Design review of a nanobody against Coil containing protein

The target is Coil containing protein: MNALQIAANPTFQAIAIQEALETLSSDTGIAVTALIEQFPRNLKLQTRVAEMVAKAAEVMAESLNK

The starting nanobody, numbered sequentially along its chain, is: EVQLVESGGGLVQPGGSLTLSCAASGSSISEYSVAWYRQAPGKKRELVAGITDEGVTNYMDSVKGRFTISRDNAKNSVYLQMNSLRAEDTAVYYCAAFTFDDGPFELYWGQGTLVTVSS

The predicted pose of the binder on its target:
């Protein structure tokens, strides 16, 4: 299974996006609920989360192909 | 770093129930999201359910309403309650812990526990 297939999985996306937002919440001091509310309209946040999720999918794909 | 050990697998009749445990050591599981994956013979490993470090859950469609993922940080463990088991749930179940904390994505796997659903 490659990284694109993993990243497209809806359950993976839901968990990875949520964990990314929780990480960003810890890093910034902004409540995770506020980040969730902003997410649909905050393009910089969307871009950062997409980068984190893509990296997670790459690492997962490497682990599964061992 | 965290080490994960699954337990609770076994042989069960269709319609039966099992509880899987994922016990962590080396670090607190509270810092990680945890997901259960399963792999049936001849199939790809697939994501079954996940729970974030704040307790938000998500499930694949075929297990919604039957499986429940939970965490107990005091026991350093994550659980998968599996109800209404079907033959297609037969697989090796693996827990995975992951986080973005402090730089690159971290990912750790357990060794798996076998669930066999057979009449």
């Amino acid at each position: 299974m490659n990284a694109l297939q993993i990243a497209a999985n809806p359950t993976f996306q839901a968990i990875a996006i949520q964990e990314a937002l929780e990480t960003l919440s810890s890093d910034t001091g902004i409540a995770v609920t506020a980040l969730i509310e902003q997410f649909p309209r905050n393009l910089k946040l969307q871009t950062r989360v997409a980068e984190m999720v893509a990296k997670a999918a790459e690492v997962m794909a490497e682990s599964l192909n061992k | 770093e965290v080490q994960l050990v699954e337990s609770g697998g076994g042989l069960v009749q269709p319609g039966g129930s099992l509880t899987l445990s994922c016990a962590a050591s080396g670090s607190s599981i509270s810092e990680y999201s945890v997901a259960w994956y399963r792999q049936a013979p001849g199939k790809k490993r697939e994501l079954v359910a996940g729970i974030t470090d704040e307790g938000v859950t998500n499930y694949m469609d075929s297990v919604k309403g039957r499986f429940t993922i939970s965490r107990d940080n005091a026991k350093n463990s994550v659980y998968l309650q599996m109800n209404s088991l079907r033959a297609e749930d037969t697989a090796v179940y693996y827990c995975a812990a992951f986080t973005f904390d402090d730089g690159p994505f971290e990912l750790y796997w357990g060794q798996g526990t076998l669930v066999t659903v057979s009449s």

All structures and effects on binding here are computed predictions, presumably reasonable guesses but not measured results.

Step 1 is F100S, in CDR3. Binding-wise, the variant is predicted to be impaired. F100 lies against target E19, A20, T23, M52 and A56, bridging two helical stretches, and with serine there the nanobody has no reliable modelled placement. In this background, the interface seems to depend on the broad nonpolar surface of the ring. The starting design remains the parent sequence.

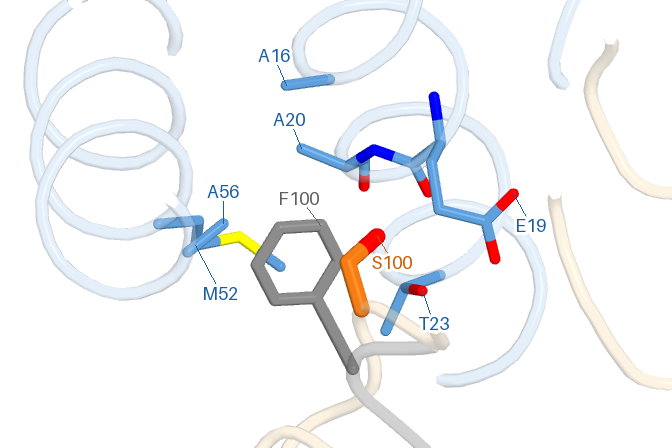
F100S beside target E19, A20, T23, M52 and A56, with the old side chain gray, the new one orange and target residues blue. Each close-up shows one of several predicted models, with close polar atoms joined by dashes; the text counts only contacts that most of the models share.

Step 2 is E54L, in CDR2. Following this change, the binder is expected to hold the target more tightly. E54 makes a backbone hydrogen bond to target E22 but also brings its own negative charge close to that glutamate. Leucine keeps the bond and the packing on E22 and reaches target V32. Relief of repulsion and the added hydrophobic contact probably both help. E54L is carried forward.

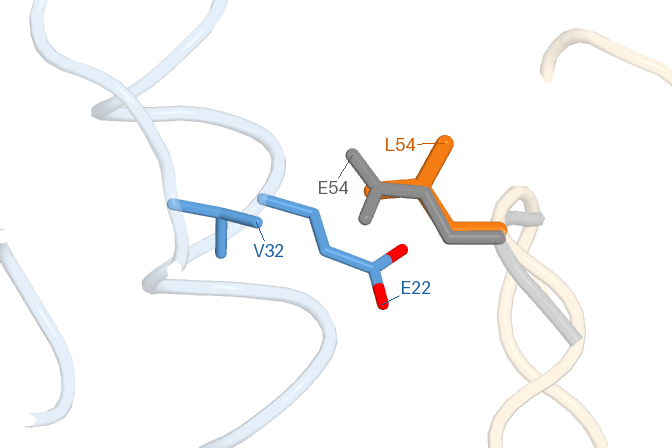
E54L with target E22 and V32.

Step 3, S33T+G50N+Y59H+F98R, seems to hurt predicted binding badly. In the parent sequence, S33 of CDR1 hydrogen-bonds to target E19, G50 of CDR2 grazes target I15, the Y59 backbone bonds to target T11, and F98 of CDR3 rests on target I15 and E19. The variant cannot be placed with confidence. Crowding and extra polarity near the hydrophobic I15 are plausible causes, though no single change can be blamed. None is kept.

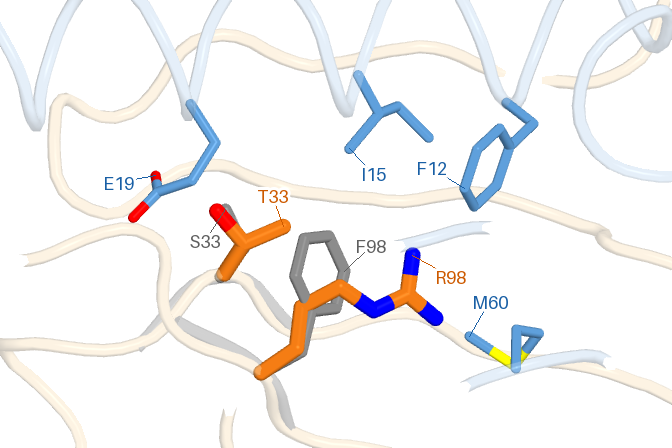
F98R and S33T laid onto the parent sequence's pose, with target F12, I15, E19 and M60.

Step 4 is P104G, in CDR3, and modelled binding is greatly improved. The proline has no steady contact with the target, and the glycine only brushes target K55, while binder T52 loses some packing on target E19. These contacts do not explain so large a gain. Removing the rigid proline may let the loop settle into a better shape. P104G joins the parent sequence.

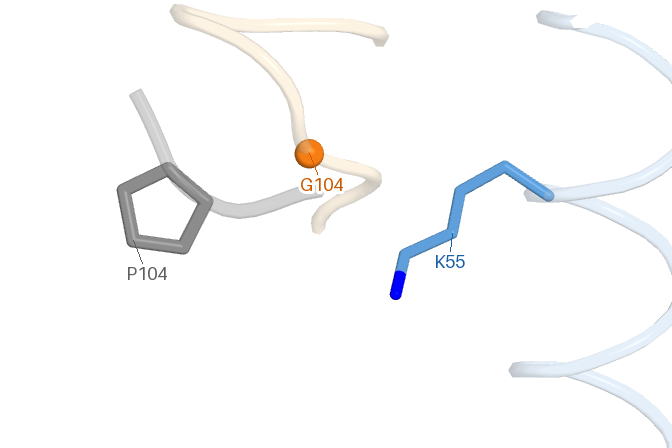
P104G with target K55.

Step 5 is D53A+T99R, after which the binder is predicted to bind more tightly. D53 in CDR2 sits close to two target acids, E19 and E22. Alanine removes its charge, keeps the backbone hydrogen bond to E22 and adds one to E19. In CDR3, T99 gives up a hydrogen bond to target E19, which the arginine hardly reaches, and framework K44 leaves target M1. A better charge match to this acidic patch is the likely benefit, although no salt bridge appears. Both changes are kept.

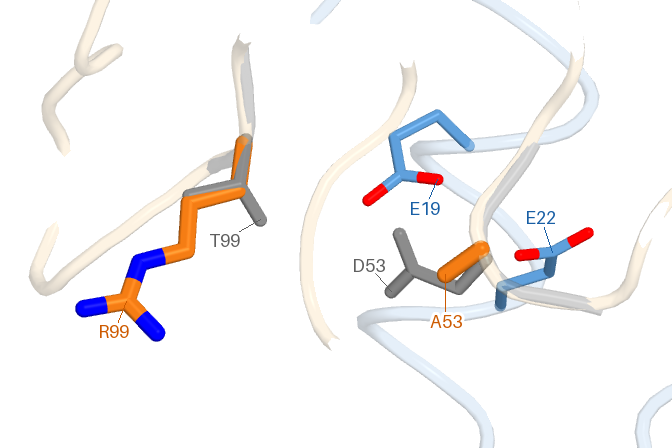
D53A and T99R with target E19 and E22.

Step 6, E31T+T52S+F100S+D102G, seems to help computed binding. S100 gives up most of the ring's packing but still touches target T23 and hydrogen-bonds to target E19 through both backbone and side chain. S52 keeps the bond to target E22 while losing contact with Q18. Neither T31 nor G102 has a steady partner. Elsewhere, binder F98 gains packing on target E19, and binder S33 and A53 lose their bonds to it.

F100S is harmful alone in step 1, so its effect appears to depend on context. A loop with glycines at 102 and 104 may let serine reach E19, and shedding two more acids may suit this surface, but the contributions cannot be separated. All four changes enter the parent sequence.

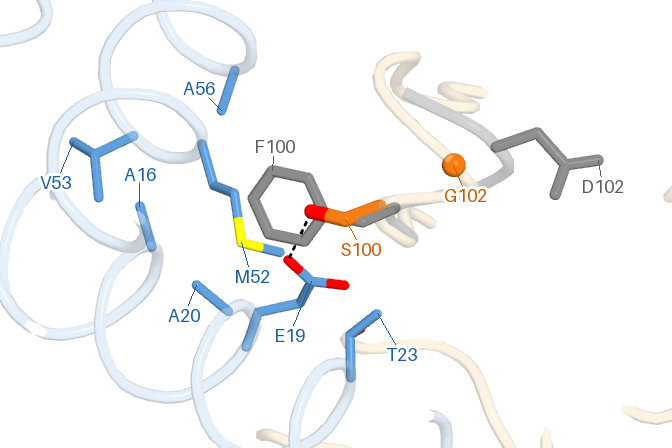
F100S and D102G with target E19, A20, T23, M52 and A56.

Step 7 is G50Y+S52T+L54P+S100G. In predicted binding, this variant is severely impaired, and it finds no dependable position on the target. The parent sequence holds target E22 through S52 and the L54 backbone, and target E19 through S100. Proline has no backbone NH to donate, glycine has no hydroxyl, and tyrosine adds bulk beside target I15. Any of these could contribute, and the set is dropped.

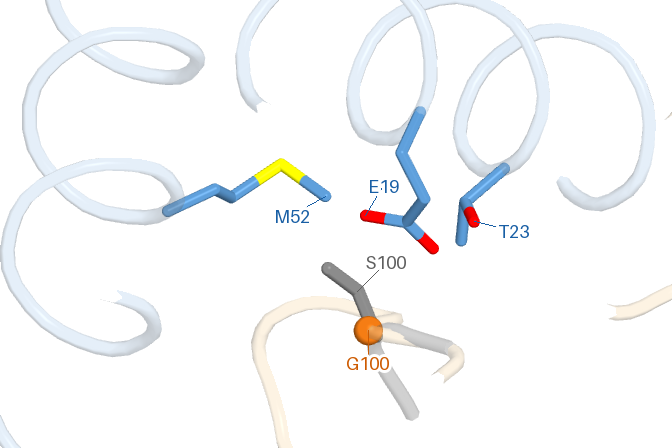
S100G laid onto the parent sequence's pose, with target E19, T23 and M52.

Step 8 is F98G+R99G. Following these changes, the binder is expected to bind about as tightly as the parent sequence. Position 98 loses its packing on target I15 and only skims E19, position 99 stays marginal, and binder F105 gains contact with target K55. Neither large side chain seems essential here, or else a more flexible CDR3 offsets their loss. The parent sequence stands.

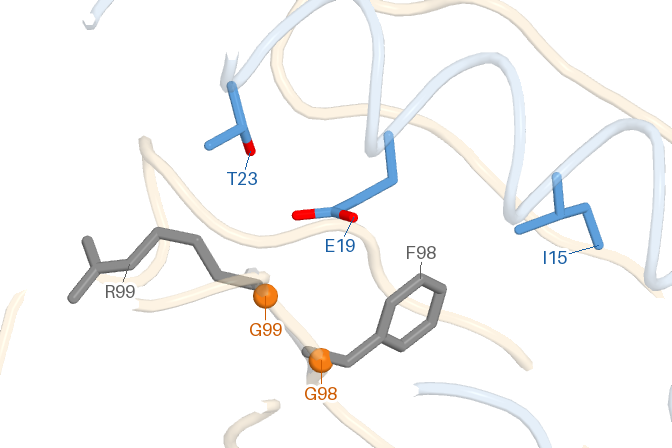
F98G and R99G with target I15, E19 and T23.

Step 9, L54I+L107F, appears to hurt modelled binding. I54 keeps its contacts with target E22 but no longer reaches V32. In CDR3, F107 stays on target M60 and trades target V59 for S63. The binder's own M60 loses target N9 and T11, while binder K44 regains target M1. Both replacements are still hydrophobic, which suggests that leucine's shape matters at one or both sites. Both leucines stay.

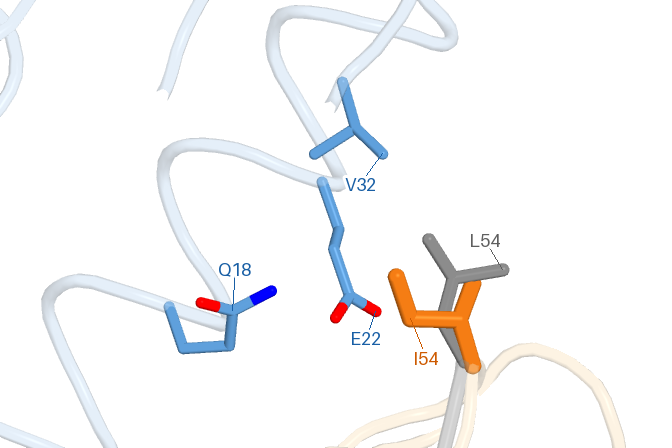
L54I with target Q18, E22 and V32.

Step 10 is A53Y+N58Y+R99P+G103A. Binding-wise, the variant is computed to be much impaired. Beforehand, the A53 backbone bonds to target E22 and N58 lies against target I15, while R99 and G103 make only glancing contacts. Afterwards there is no trustworthy bound arrangement. Two tyrosines may overfill the CDR2 face, or proline and alanine may restrict CDR3. The changes are not carried forward.

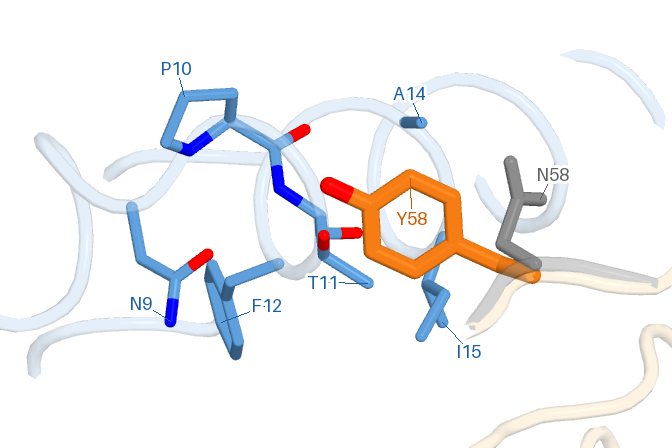
N58Y laid onto the parent sequence's pose, with target T11, F12, A14 and I15.

Step 11 is S33Y+F98M+S100N+F105M, with which the binder is predicted to bind far less tightly. Y33 adds contact with target I15, but M98 leaves target I15 and E19. N100 bonds to target T23 and touches M52, giving up both of serine's bonds to E19. M105 preserves packing on target A56 and V59, while binder M60 loses its target contacts. The weaker hold on E19 may be part of the cost. The parent sequence is retained.

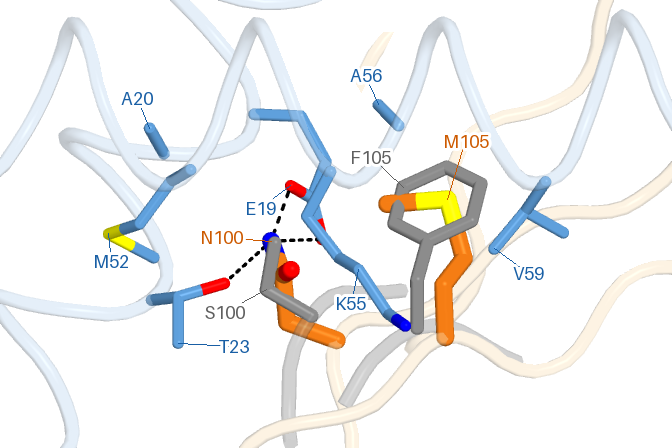
S100N and F105M with target E19, T23, M52, A56 and V59.

Step 12, V56T in CDR2, looks binding-neutral in the prediction. Valine and threonine are similar in size and branching, and both lean on target Q18. The new hydroxyl gains no hydrogen bond to the target, so shape seems to count for more than polarity here. V56 stays.

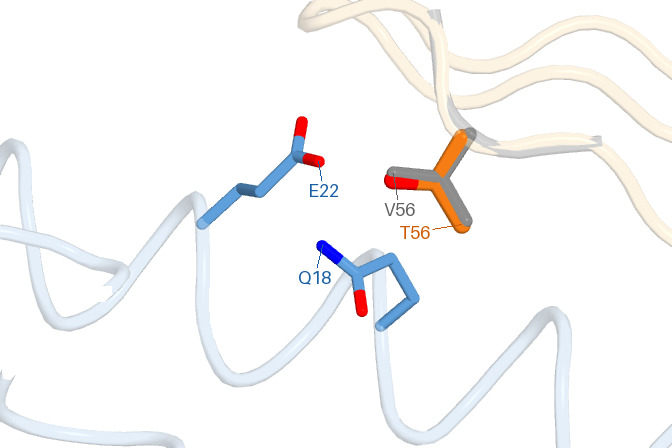
V56T with target Q18 and E22.

Step 13 is G50Y+S52H, and predicted binding is heavily impaired. G50 sits just within reach of target I15, and the small S52 hydrogen-bonds to target E22. With rings at both positions, the nanobody has no convincing placement. This part of CDR2 probably lies too close to the helix for so much bulk, although neither change is tested alone. Both are discarded.

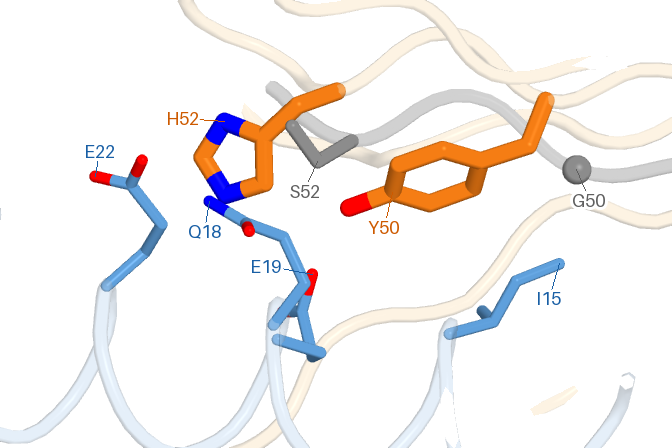
S52H and G50Y with target I15, Q18, E19 and E22.

Step 14 is G50W+S100K+G103Y+F105Y. Following these changes, the binder is expected to hold the target much less tightly. W50 does pack against target I15, but binder A53 and L54 lose their backbone bonds to target E22, as though CDR2 were pushed away. K100 forfeits the bonds to target E19 and brings a positive charge near target R48. Y103 only grazes target K55, while Y105 adds packing there and a bond to the backbone of target M52. The new contacts apparently cannot make up for the losses at the two glutamates, and nothing is kept.

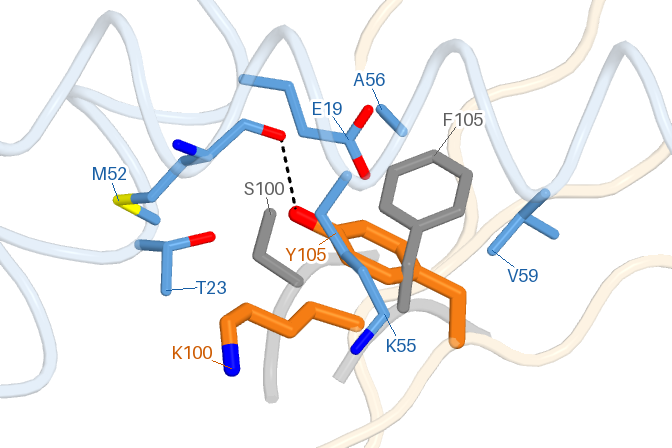
F105Y and S100K with target E19, T23, M52, K55, A56 and V59.

Step 15, F98W, seems to hurt predicted binding. Tryptophan meets the same target residues as phenylalanine, I15 and E19, so the contacts leave the loss unexplained. Since glycine is tolerated here in step 8, the position may accept lost volume more readily than added volume. F98 remains.

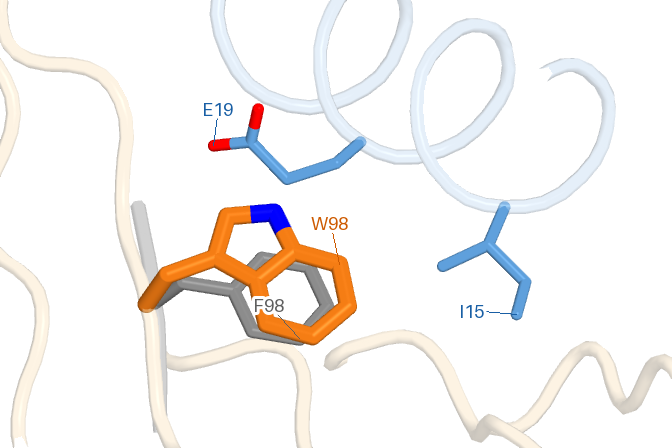
F98W with target I15 and E19.

Step 16 is Y59N+S100L+G104T+F105H. In modelled binding, the variant is impaired. N59 loses the backbone bond to target T11, and binder M60 comes off target N9 and T11. L100 covers much of the patch once occupied by F100 and makes backbone bonds to target E19 and T23, but lacks serine's side-chain bond. T104 has no steady contact, and H105 exchanges target A56 for K55. The scattered losses presumably outweigh leucine's added packing, and the parent sequence is unchanged.

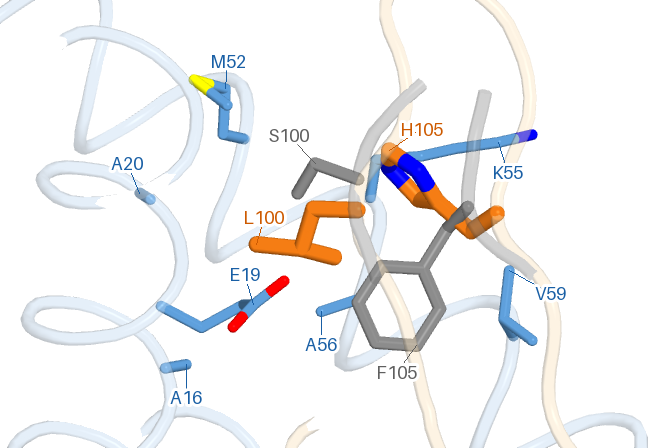
S100L and F105H with target E19, A20, M52, K55, A56 and V59.

The best design overall is the one from step 6, which carries E31T+T52S+D53A+E54L+T99R+F100S+D102G+P104G. It is predicted to bind far better than the start, with a confidently modelled interface.

Its sequence is: EVQLVESGGGLVQPGGSLTLSCAASGSSISTYSVAWYRQAPGKKRELVAGISALGVTNYMDSVKGRFTISRDNAKNSVYLQMNSLRAEDTAVYYCAAFRSDGGGFELYWGQGTLVTVSS

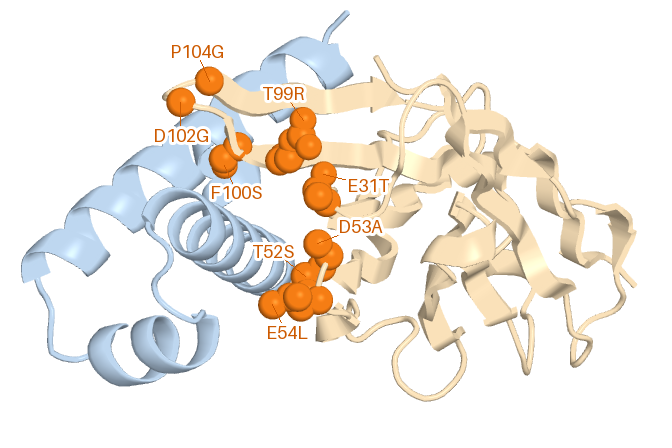
The whole final complex, with the target pale blue, the binder pale orange and side chains that differ from the start as orange spheres.

Against this target, the predictions favor a binder that offers hydrogen bonds to target E19 and E22 and keeps its own acids away from them. In CDR2, that means a small hydroxyl side chain at 52, uncharged residues at 53 and 54 whose backbones can bond to E22, and leucine at 54 to reach target V32. In CDR3, glycine at 104 gives the largest predicted gain from a single change. Serine at 100 serves target E19 in the glycine-rich loop, whereas the starting design does better with phenylalanine.

The rest of the modelled interface is largely hydrophobic. Binder F105 and L107 cover target A56, V59 and M60. Framework Y37, R45 and W109 cover target M60 and L64, with W109 also bonding to target S63. Binder L47, N58, Y59 and M60 hold the target stretch from N9 to I15. The framework positions are never varied, so their importance is inferred from contacts alone.

Binder position 56 tolerates threonine, and 98 and 99 together tolerate glycine. The predictions disfavor tryptophan at 98 and, with less certainty because the changes come in groups, anything larger than glycine at 50, a ring at 52, and replacements for S100 that give up its side-chain bond to target E19.